# Mutating a nanobody against a Streptomyces acyltransferase domain

The target, from an acyltransferase domain-containing protein of Streptomyces hygroscopicus: VFVFPGQGSQWTGMGAQLLATSPVFAARMHECAQALAPFTDWDLIDVITSAPGAPGLDRVDVVQPATFAIMVSLAALWQANGIHPDAV

The starting nanobody: QVQLQESGGGLVQAGGSLRLSCAASGSILIILVMGWYRQAPGKEREQVAGIFLGGGIKYADSVKGRFTISRDNDTVYLQMNSLKPEDTAVYYCAAAVIPDDSLLPMRAYWGQGTQVTVSS

Here is the predicted structure of the unmutated complex.
Amino acid sequence: VFVFPGQGSQWTGMGAQLLATSPVFAARMHECAQALAPFTDWDLIDVITSAPGAPGLDRVDVVQPATFAIMVSLAALWQANGIHPDAV
Amino acid sequence: QVQLQESGGGLVQAGGSLRLSCAASGSILIILVMGWYRQAPGKEREQVAGIFLGGGIKYADSVKGRFTISRDNDTVYLQMNSLKPEDTAVYYCAAAVIPDDSLLPMRAYWGQGTQVTVSS
């Protein structure tokens, strides 16, 4: 069972660490960044890594897509380790 | 397996109005953002408007005050008022979607486009 909390700021530290350490997580996060790029004037990877000039998570149009991107990338990581999200 | 289908294009005289619709269908878990792009012949495709799941709305400067984007579930609309010949283009619906797929990928989807022609 996967639980997706609505508190985006605690996910950014974990997201940045996983981007640096997990090829599976990173690959999926980059796919999310590509999917969002046509709709945003910001870059998902910059947001997750707190790069200079990136918008903050106080914007709903940033925090919501970023949270879903983290959630699907975590799901990919869990599936790669044999943990399947069979409860929705 | 996610599809976007535009409708509502056509020929209209300058000053007139059109309403475009785009329905998303298929195996959809969530649509994070829907929007409209346009491309005139020989020009680059440009953003017209976008609407995010949380309600955030963006417009290109060239259409502010004349176009209104709205969303009802998996359908996005573009109400185009005070149309000008410069608005003539193929209009494309686009969305960032998480399909209802065991891999849960986030992907951008594009419609086939609908022609809008504004005669002077």

The site was largely helical, with the target's Phe39 and Phe68 amid small nonpolar residues and a charged rim including Arg28, Glu31 and Asp61. All structures and binding effects here were model predictions, and experiments might disagree.

Numbering is sequential along each chain rather than by an antibody scheme, and residues are the binder's unless marked as the target's. Each step was compared with the parent sequence, the best design so far, which only an improvement replaced.

## Step 1: p.Val33Leu

Val33 in CDR1 rested against target Phe39. The predicted verdict on p.Val33Leu was greatly reduced binding. Leucine kept that contact, so the contacts left the loss unexplained, though the space may have been too tight for a longer side chain.

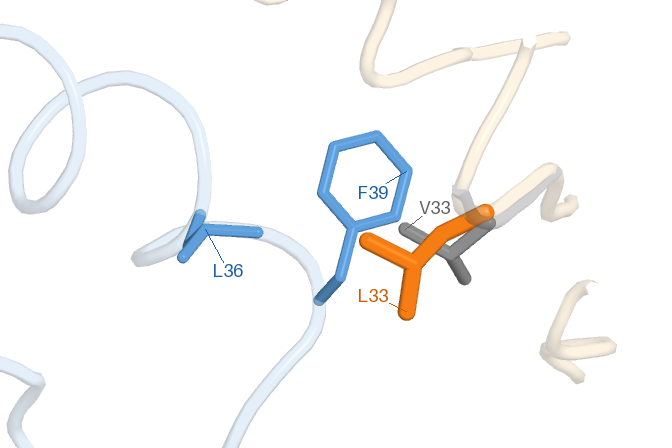
p.Val33Leu beside target Leu36 and Phe39, with the old side chain gray, the new one orange and target residues blue. The close-ups each come from a single predicted structure, whose polar contacts are dashed; a bond that most other predictions lack is treated as absent in the text.

## Step 2: p.Ile30Arg + p.Lys58Asn + p.Ala94Leu

Ile30 (CDR1) touched target Phe68 and Ala94 (CDR3) target Phe39, while Lys58 (CDR2) grazed target residues 39–41. In the modeled complex, this variant reduced affinity. Arg30 kept its partner, Asn58 hydrogen-bonded to the target Phe39 backbone, and Leu94 added target Pro38. Placing a charge in a nonpolar patch may have outweighed these gains.

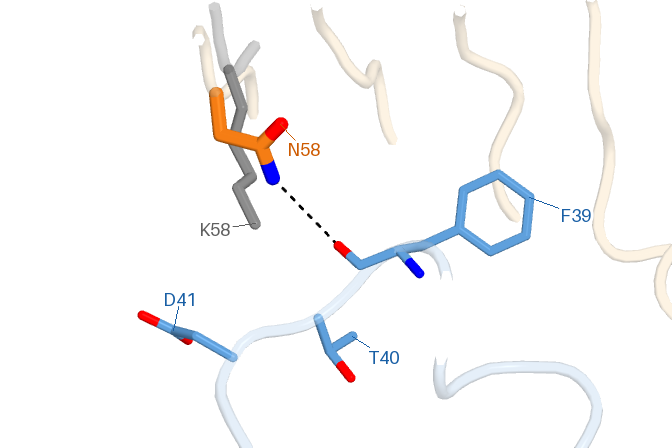
p.Lys58Asn beside target Phe39, Thr40 and Asp41.

## Step 3: p.Ala96Val + p.Arg107Leu + p.Ala108Leu

In CDR3, Ala96 met target Phe39, Ala108 met target Ala35, and Arg107 only brushed the latter. I read the prediction as a gain for binding, and this variant became the parent sequence. Val96 added target Ala35 and Leu36, and Leu108 added target Pro38, which Trp110 released. Leu107 stayed peripheral. The larger side chains probably filled spare hydrophobic space.

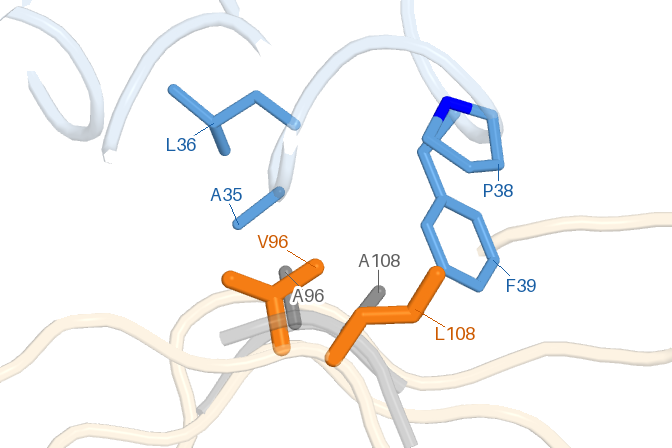
p.Ala96Val + p.Ala108Leu beside target Ala35, Leu36, Pro38 and Phe39.

## Step 4: p.Gly56Val

Gly56 in CDR2 had no lasting target contact. With p.Gly56Val, the predicted association improved, and the mutation was carried forward. Valine leaned on target Asp61, probably extending the buried surface where glycine had offered no side chain.

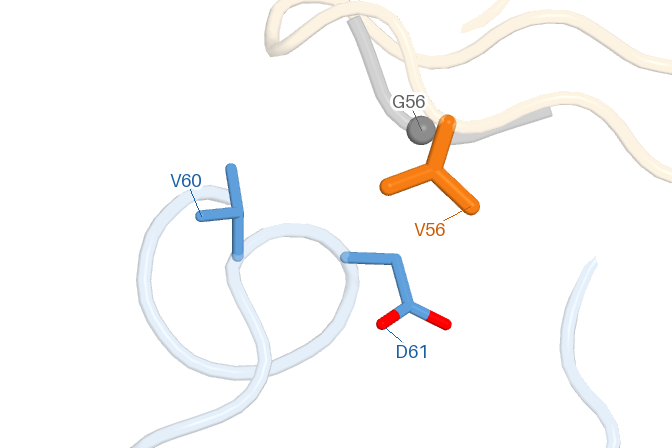
p.Gly56Val beside target Val60 and Asp61.

## Step 5: p.Leu32Ile + p.Ser102Pro + p.Pro105Arg

Leu32 (CDR1) touched target Phe68. In CDR3, the Ser102 backbone hydrogen-bonded to target Gln79, and Pro105 skimmed target Arg28. The computed annotation was affinity-enhancing, and all three joined the parent sequence.

Ile32 added target Pro65, while Pro102 kept the backbone bond and may have stiffened the loop. Arg105 formed a salt bridge with target Glu31, despite the like charge of target Arg28 nearby. Elsewhere, Leu53 gained target Phe68 and Leu104 lost target Val72. No single mutation could be credited.

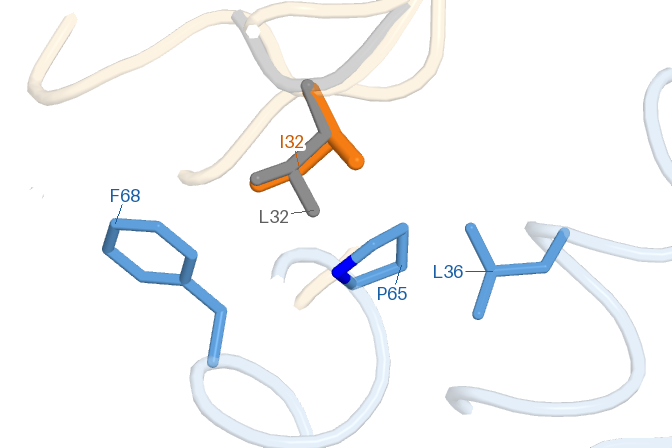
p.Leu32Ile beside target Leu36, Pro65 and Phe68.

## Step 6: p.Leu53Ile

Leu53 in CDR2 lay against target Phe68. When p.Leu53Ile was modeled, the complex was essentially unaffected. Isoleucine kept that contact and added target Gln64, suggesting that either shape fitted.

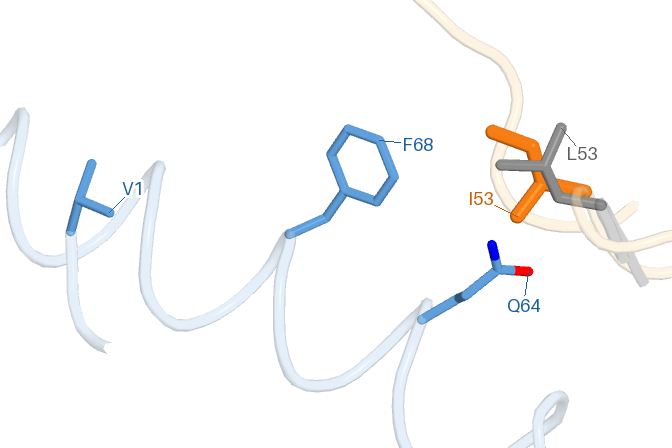
p.Leu53Ile beside target Gln64 and Phe68.

## Step 7: p.Phe52Ile + p.Lys58Glu + p.Ala95Leu

Phe52 (CDR2) spanned target Phe39, Thr40, Asp61 and Pro65. Lys58 by now formed salt bridges with target Asp41 and Asp61, and Ala95 (CDR3) grazed target Phe39. The computed verdict was reduced binding. Ile52 lost target Phe39 and Thr40, Glu58 faced the like charge of target Asp61, and Leu95 found no steady partner. Lost packing and charge repulsion were both plausible causes.

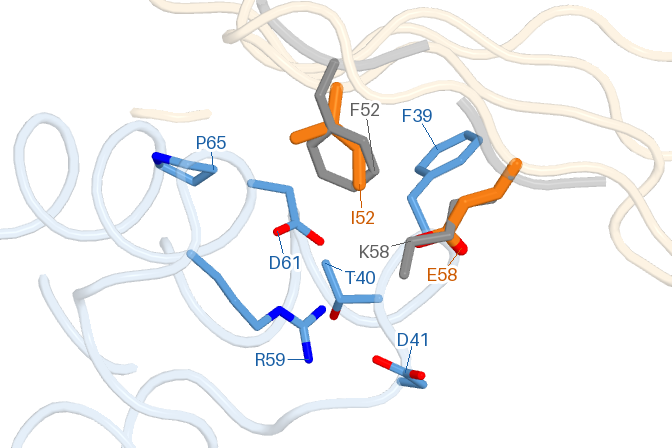
p.Phe52Ile + p.Lys58Glu beside target Phe39, Thr40, Asp41, Asp61 and Pro65.

## Step 8: p.Leu103Tyr

Leu103 in CDR3 hydrogen-bonded through its backbone to target Arg28. For the binder in complex with the target, p.Leu103Tyr was predicted to be affinity-neutral. Tyrosine preserved the bond, as might be expected of a main-chain interaction.

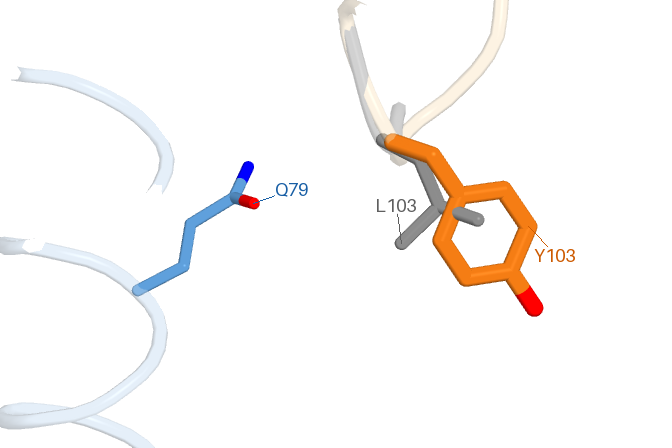
p.Leu103Tyr beside target Gln79.

## Step 9: p.Arg105Tyr + p.Met106Phe + p.Leu108Trp

In CDR3, Arg105 paired with target Glu31, Met106 nestled among target Cys32, Leu36, Phe68 and Ala69, and Leu108 covered target Ala35 and Pro38. As I saw it, the model showed a large loss for binding. Tyr105 gave up the salt bridge, Phe106 added target Val72, and Trp108 traded target Ala35 for Phe39. Phe52, Val96 and Leu103 also lost contacts, suggesting that the rings displaced their neighbors.

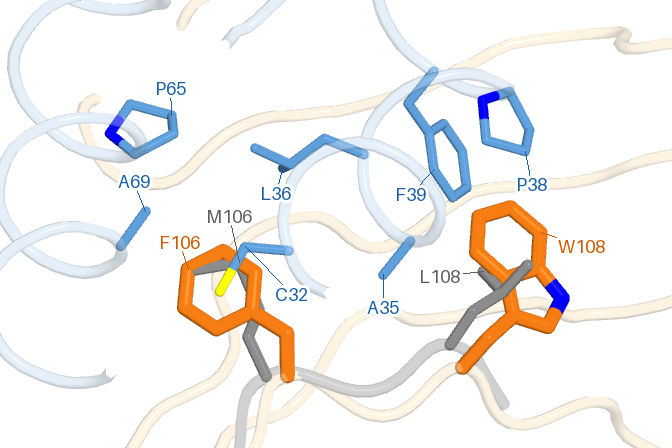
p.Met106Phe + p.Leu108Trp beside target Cys32, Ala35, Leu36, Pro38, Phe39 and Ala69.

## Step 10: p.Ile32Val

Ile32 bridged target Pro65 and Phe68. With p.Ile32Val, the modeled association seemed to hold. Valine reached only target Pro65, so the other contact appeared dispensable, perhaps because several binder residues already surrounded that ring.

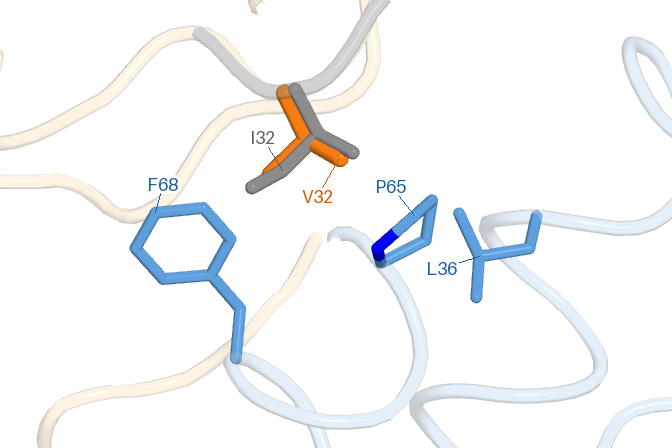
p.Ile32Val beside target Leu36, Pro65 and Phe68.

## Step 11: p.Leu29Phe + p.Ile57Thr + p.Leu103Asp

Leu29 (CDR1) and Ile57 (CDR2) lacked steady partners, while Leu103 made its backbone bond to target Arg28. The predicted annotation was affinity-neutral. Phe29 just brushed target Phe68, Thr57 stayed unengaged, and Asp103 formed a salt bridge with target Arg28. Such a pair may barely repay the cost of shedding water.

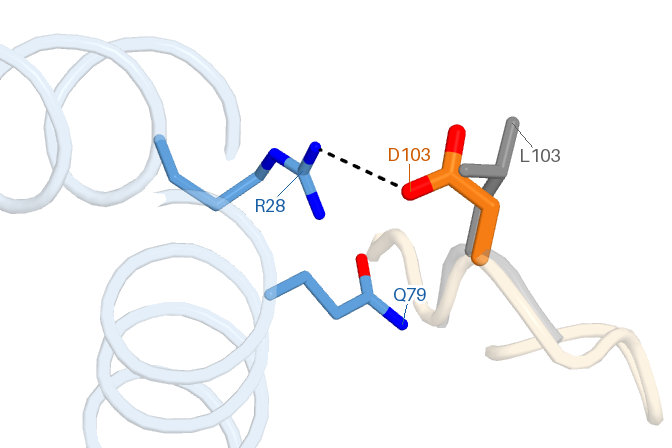
p.Leu103Asp beside target Arg28 and Gln79.

## Step 12: p.Ile32Val + p.Gly35Val + p.Phe52Tyr

Ile32 touched target Pro65 and Phe68, Gly35 (CDR1) skimmed target Phe39, and Phe52 spanned target Phe39, Thr40, Asp61 and Pro65. When this set was modeled, the complex was strongly destabilized. Val35 pressed on target Phe39, and Tyr52 hydrogen-bonded to that residue's backbone but packed only against target Asp61. Since p.Ile32Val alone had been tolerated, crowding from the other two seemed likelier to blame.

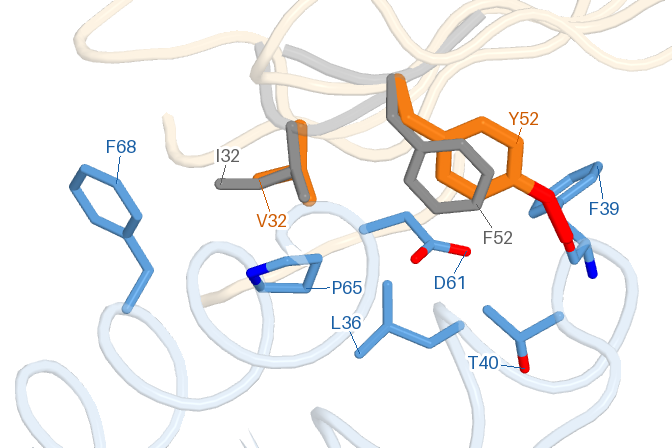
p.Ile32Val + p.Phe52Tyr beside target Phe39, Thr40, Asp61, Pro65 and Phe68.

## Step 13: p.Phe52Tyr + p.Ile98Val + p.Arg105Lys

Phe52 lay across target Phe39 and its surroundings, Ile98 (CDR3) touched target Phe68 and Val72, and Arg105 paired with target Glu31. The model's verdict was reduced binding. Tyr52 again made its hydrogen bond but lost target Thr40 and Pro65, and Val98 lost target Phe68. Lys105 missed the salt bridge while staying near target Arg28. Each could have contributed.

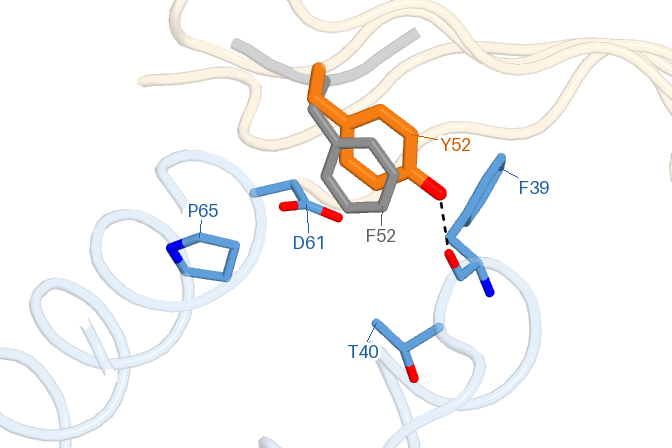
p.Phe52Tyr beside target Phe39, Thr40, Asp61 and Pro65.

## Step 14: p.Leu104Ile

The backbone of Leu104 in CDR3 hydrogen-bonded to target Arg28. In the computed complex, p.Leu104Ile was an affinity-neutral change. Isoleucine kept the bond and reached target Val72, but Leu103 lost its own bond to target Arg28, possibly canceling the benefit.

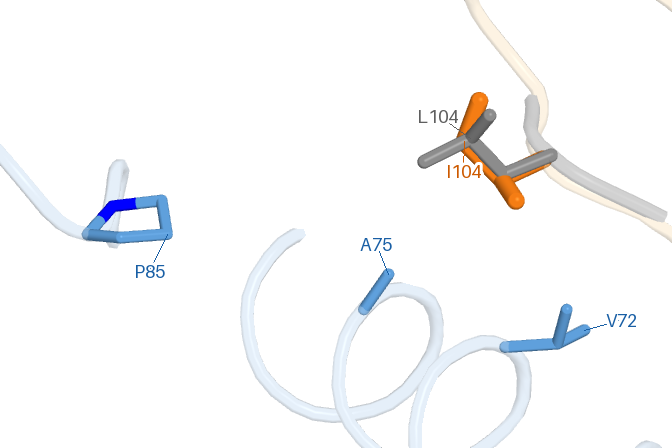
p.Leu104Ile beside target Val72, Ala75 and Pro85.

## Step 15: p.Ile32Val + p.Met34Lys + p.Ala94Pro

Ile32 met target Pro65 and Phe68, Met34 (CDR1) grazed target Phe39, and Ala94 sat against that ring. I took the prediction as a large loss for binding. The model could not place this variant reliably, so its contacts were unknown. Lysine at a normally buried position, or proline in a strand, may have disturbed the nanobody fold.

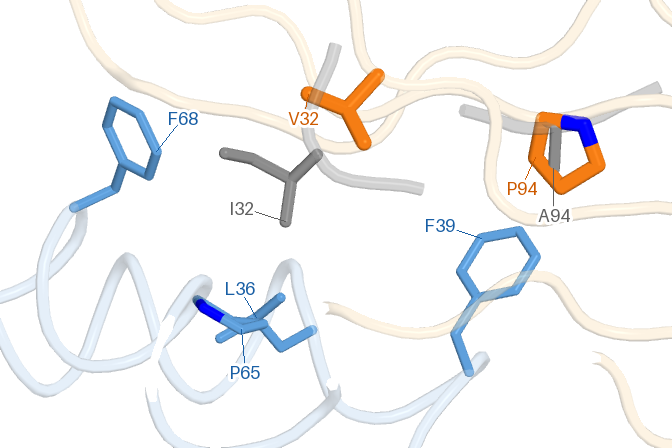
p.Ile32Val + p.Ala94Pro, laid onto the parent sequence's pose, beside target Leu36, Phe39, Pro65 and Phe68.

## Step 16: p.Val33Ile + p.Gly35Asp + p.Leu107Trp

Val33 rested on target Phe39, Gly35 skimmed it, and Leu107 brushed target Glu31 and Ala35. With these mutations, the predicted association deteriorated sharply. Ile33 and Asp35 both contacted target Phe39, Phe52 lost it, and Trp107 stayed marginal. Extra bulk and a buried charge probably suited that ring poorly.

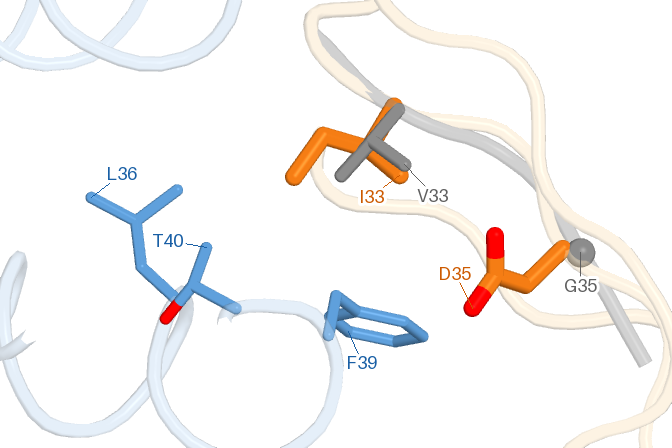
p.Val33Ile + p.Gly35Asp beside target Leu36, Phe39 and Thr40.

## Step 17: p.Ile30Ala + p.Phe52Val + p.Arg105Lys

Ile30 touched target Phe68, Phe52 reached from target Phe39 to Pro65, and Arg105 paired with target Glu31. The model's annotation was affinity-reducing. Ala30 kept its partner, but Val52 lost target Phe39 and Thr40, and Lys105 again formed no salt bridge. Gly54 also lost its backbone bond to target Gln64, and Lys58 its pairing with target Asp61, suggesting that CDR2 had loosened.

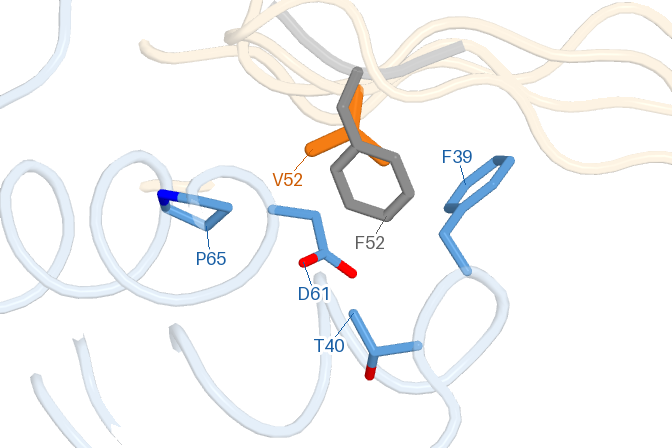
p.Phe52Val beside target Phe39, Thr40, Asp61 and Pro65.

## Step 18: p.Val33Met + p.Pro102Arg + p.Leu108Met

Val33 contacted target Phe39, the Pro102 backbone bonded to target Gln79, and Leu108 covered target Ala35 and Pro38. Once modeled, the complex was greatly destabilized. Arg102 kept the bond, Met33 added target Leu36 and Pro65, and Met108 added target Phe39. Phe52, however, lost target Phe39 and Thr40, perhaps pushed aside by the longer residue at 33.

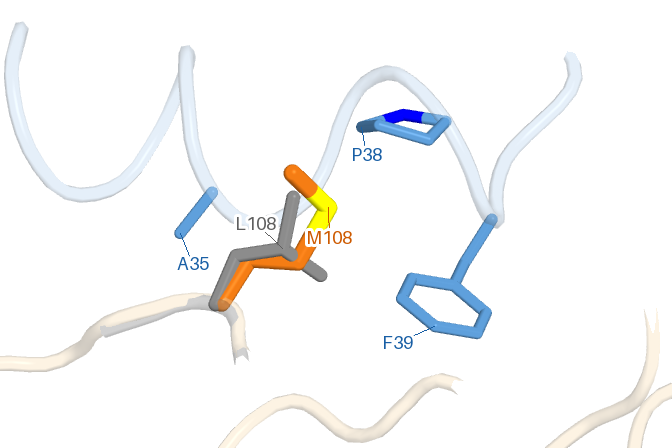
p.Leu108Met beside target Ala35, Pro38 and Phe39.

## Step 19: p.Met34Ile

Met34 made only glancing contact with target Phe39. The predicted verdict on p.Met34Ile was essentially unchanged binding. Isoleucine was equally peripheral and presumably preserved the nanobody's hydrophobic core.

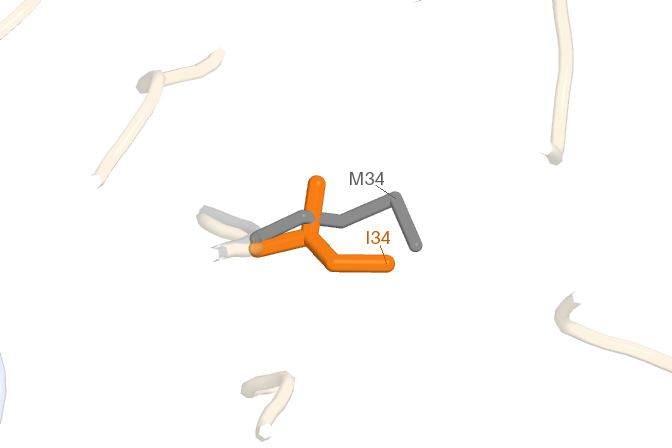
p.Met34Ile, with no target residue close enough to be drawn.

## The final design and what the target wants

The best design came from step 5 and carried p.Leu32Ile + p.Gly56Val + p.Ala96Val + p.Ser102Pro + p.Pro105Arg + p.Arg107Leu + p.Ala108Leu. It was predicted to bind far better than the start, with a confidently modeled interface.

Its sequence: QVQLQESGGGLVQAGGSLRLSCAASGSILIIIVMGWYRQAPGKEREQVAGIFLGGVIKYADSVKGRFTISRDNDTVYLQMNSLKPEDTAVYYCAAVVIPDDPLLRMLLYWGQGTQVTVSS

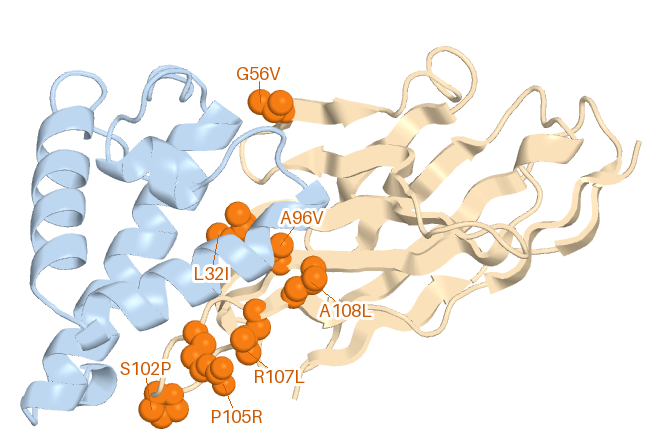
The final complex, with the target pale blue, the binder pale orange and side chains that differ from the start as orange spheres.

The predictions favored a closely fitted hydrophobic face. Around target Phe39 they preferred valine at 33, phenylalanine at 52 and little bulk at 35 and 94. Medium aliphatic residues at 96 and 108 suited the target helix from Ala35 to Phe39, while Ile30, Ile32, Leu53, Ile98 and Met106 surrounded target Phe68.

At the rim, they favored valine at 56, lysine at 58 facing target Asp41 and Asp61, and arginine at 105 reaching target Glu31. Residues 102–104 bonded to the target through their backbones, and 103 accepted very different side chains.

The predictions argued against enlarging 33 or 35, replacing Phe52, crowding CDR3 with aromatic rings, and putting charges in nonpolar spots. Apart from 33, these warnings came from combined mutations and were less certain. Extra contacts were no guarantee of better predicted binding, especially when a neighbor lost its own.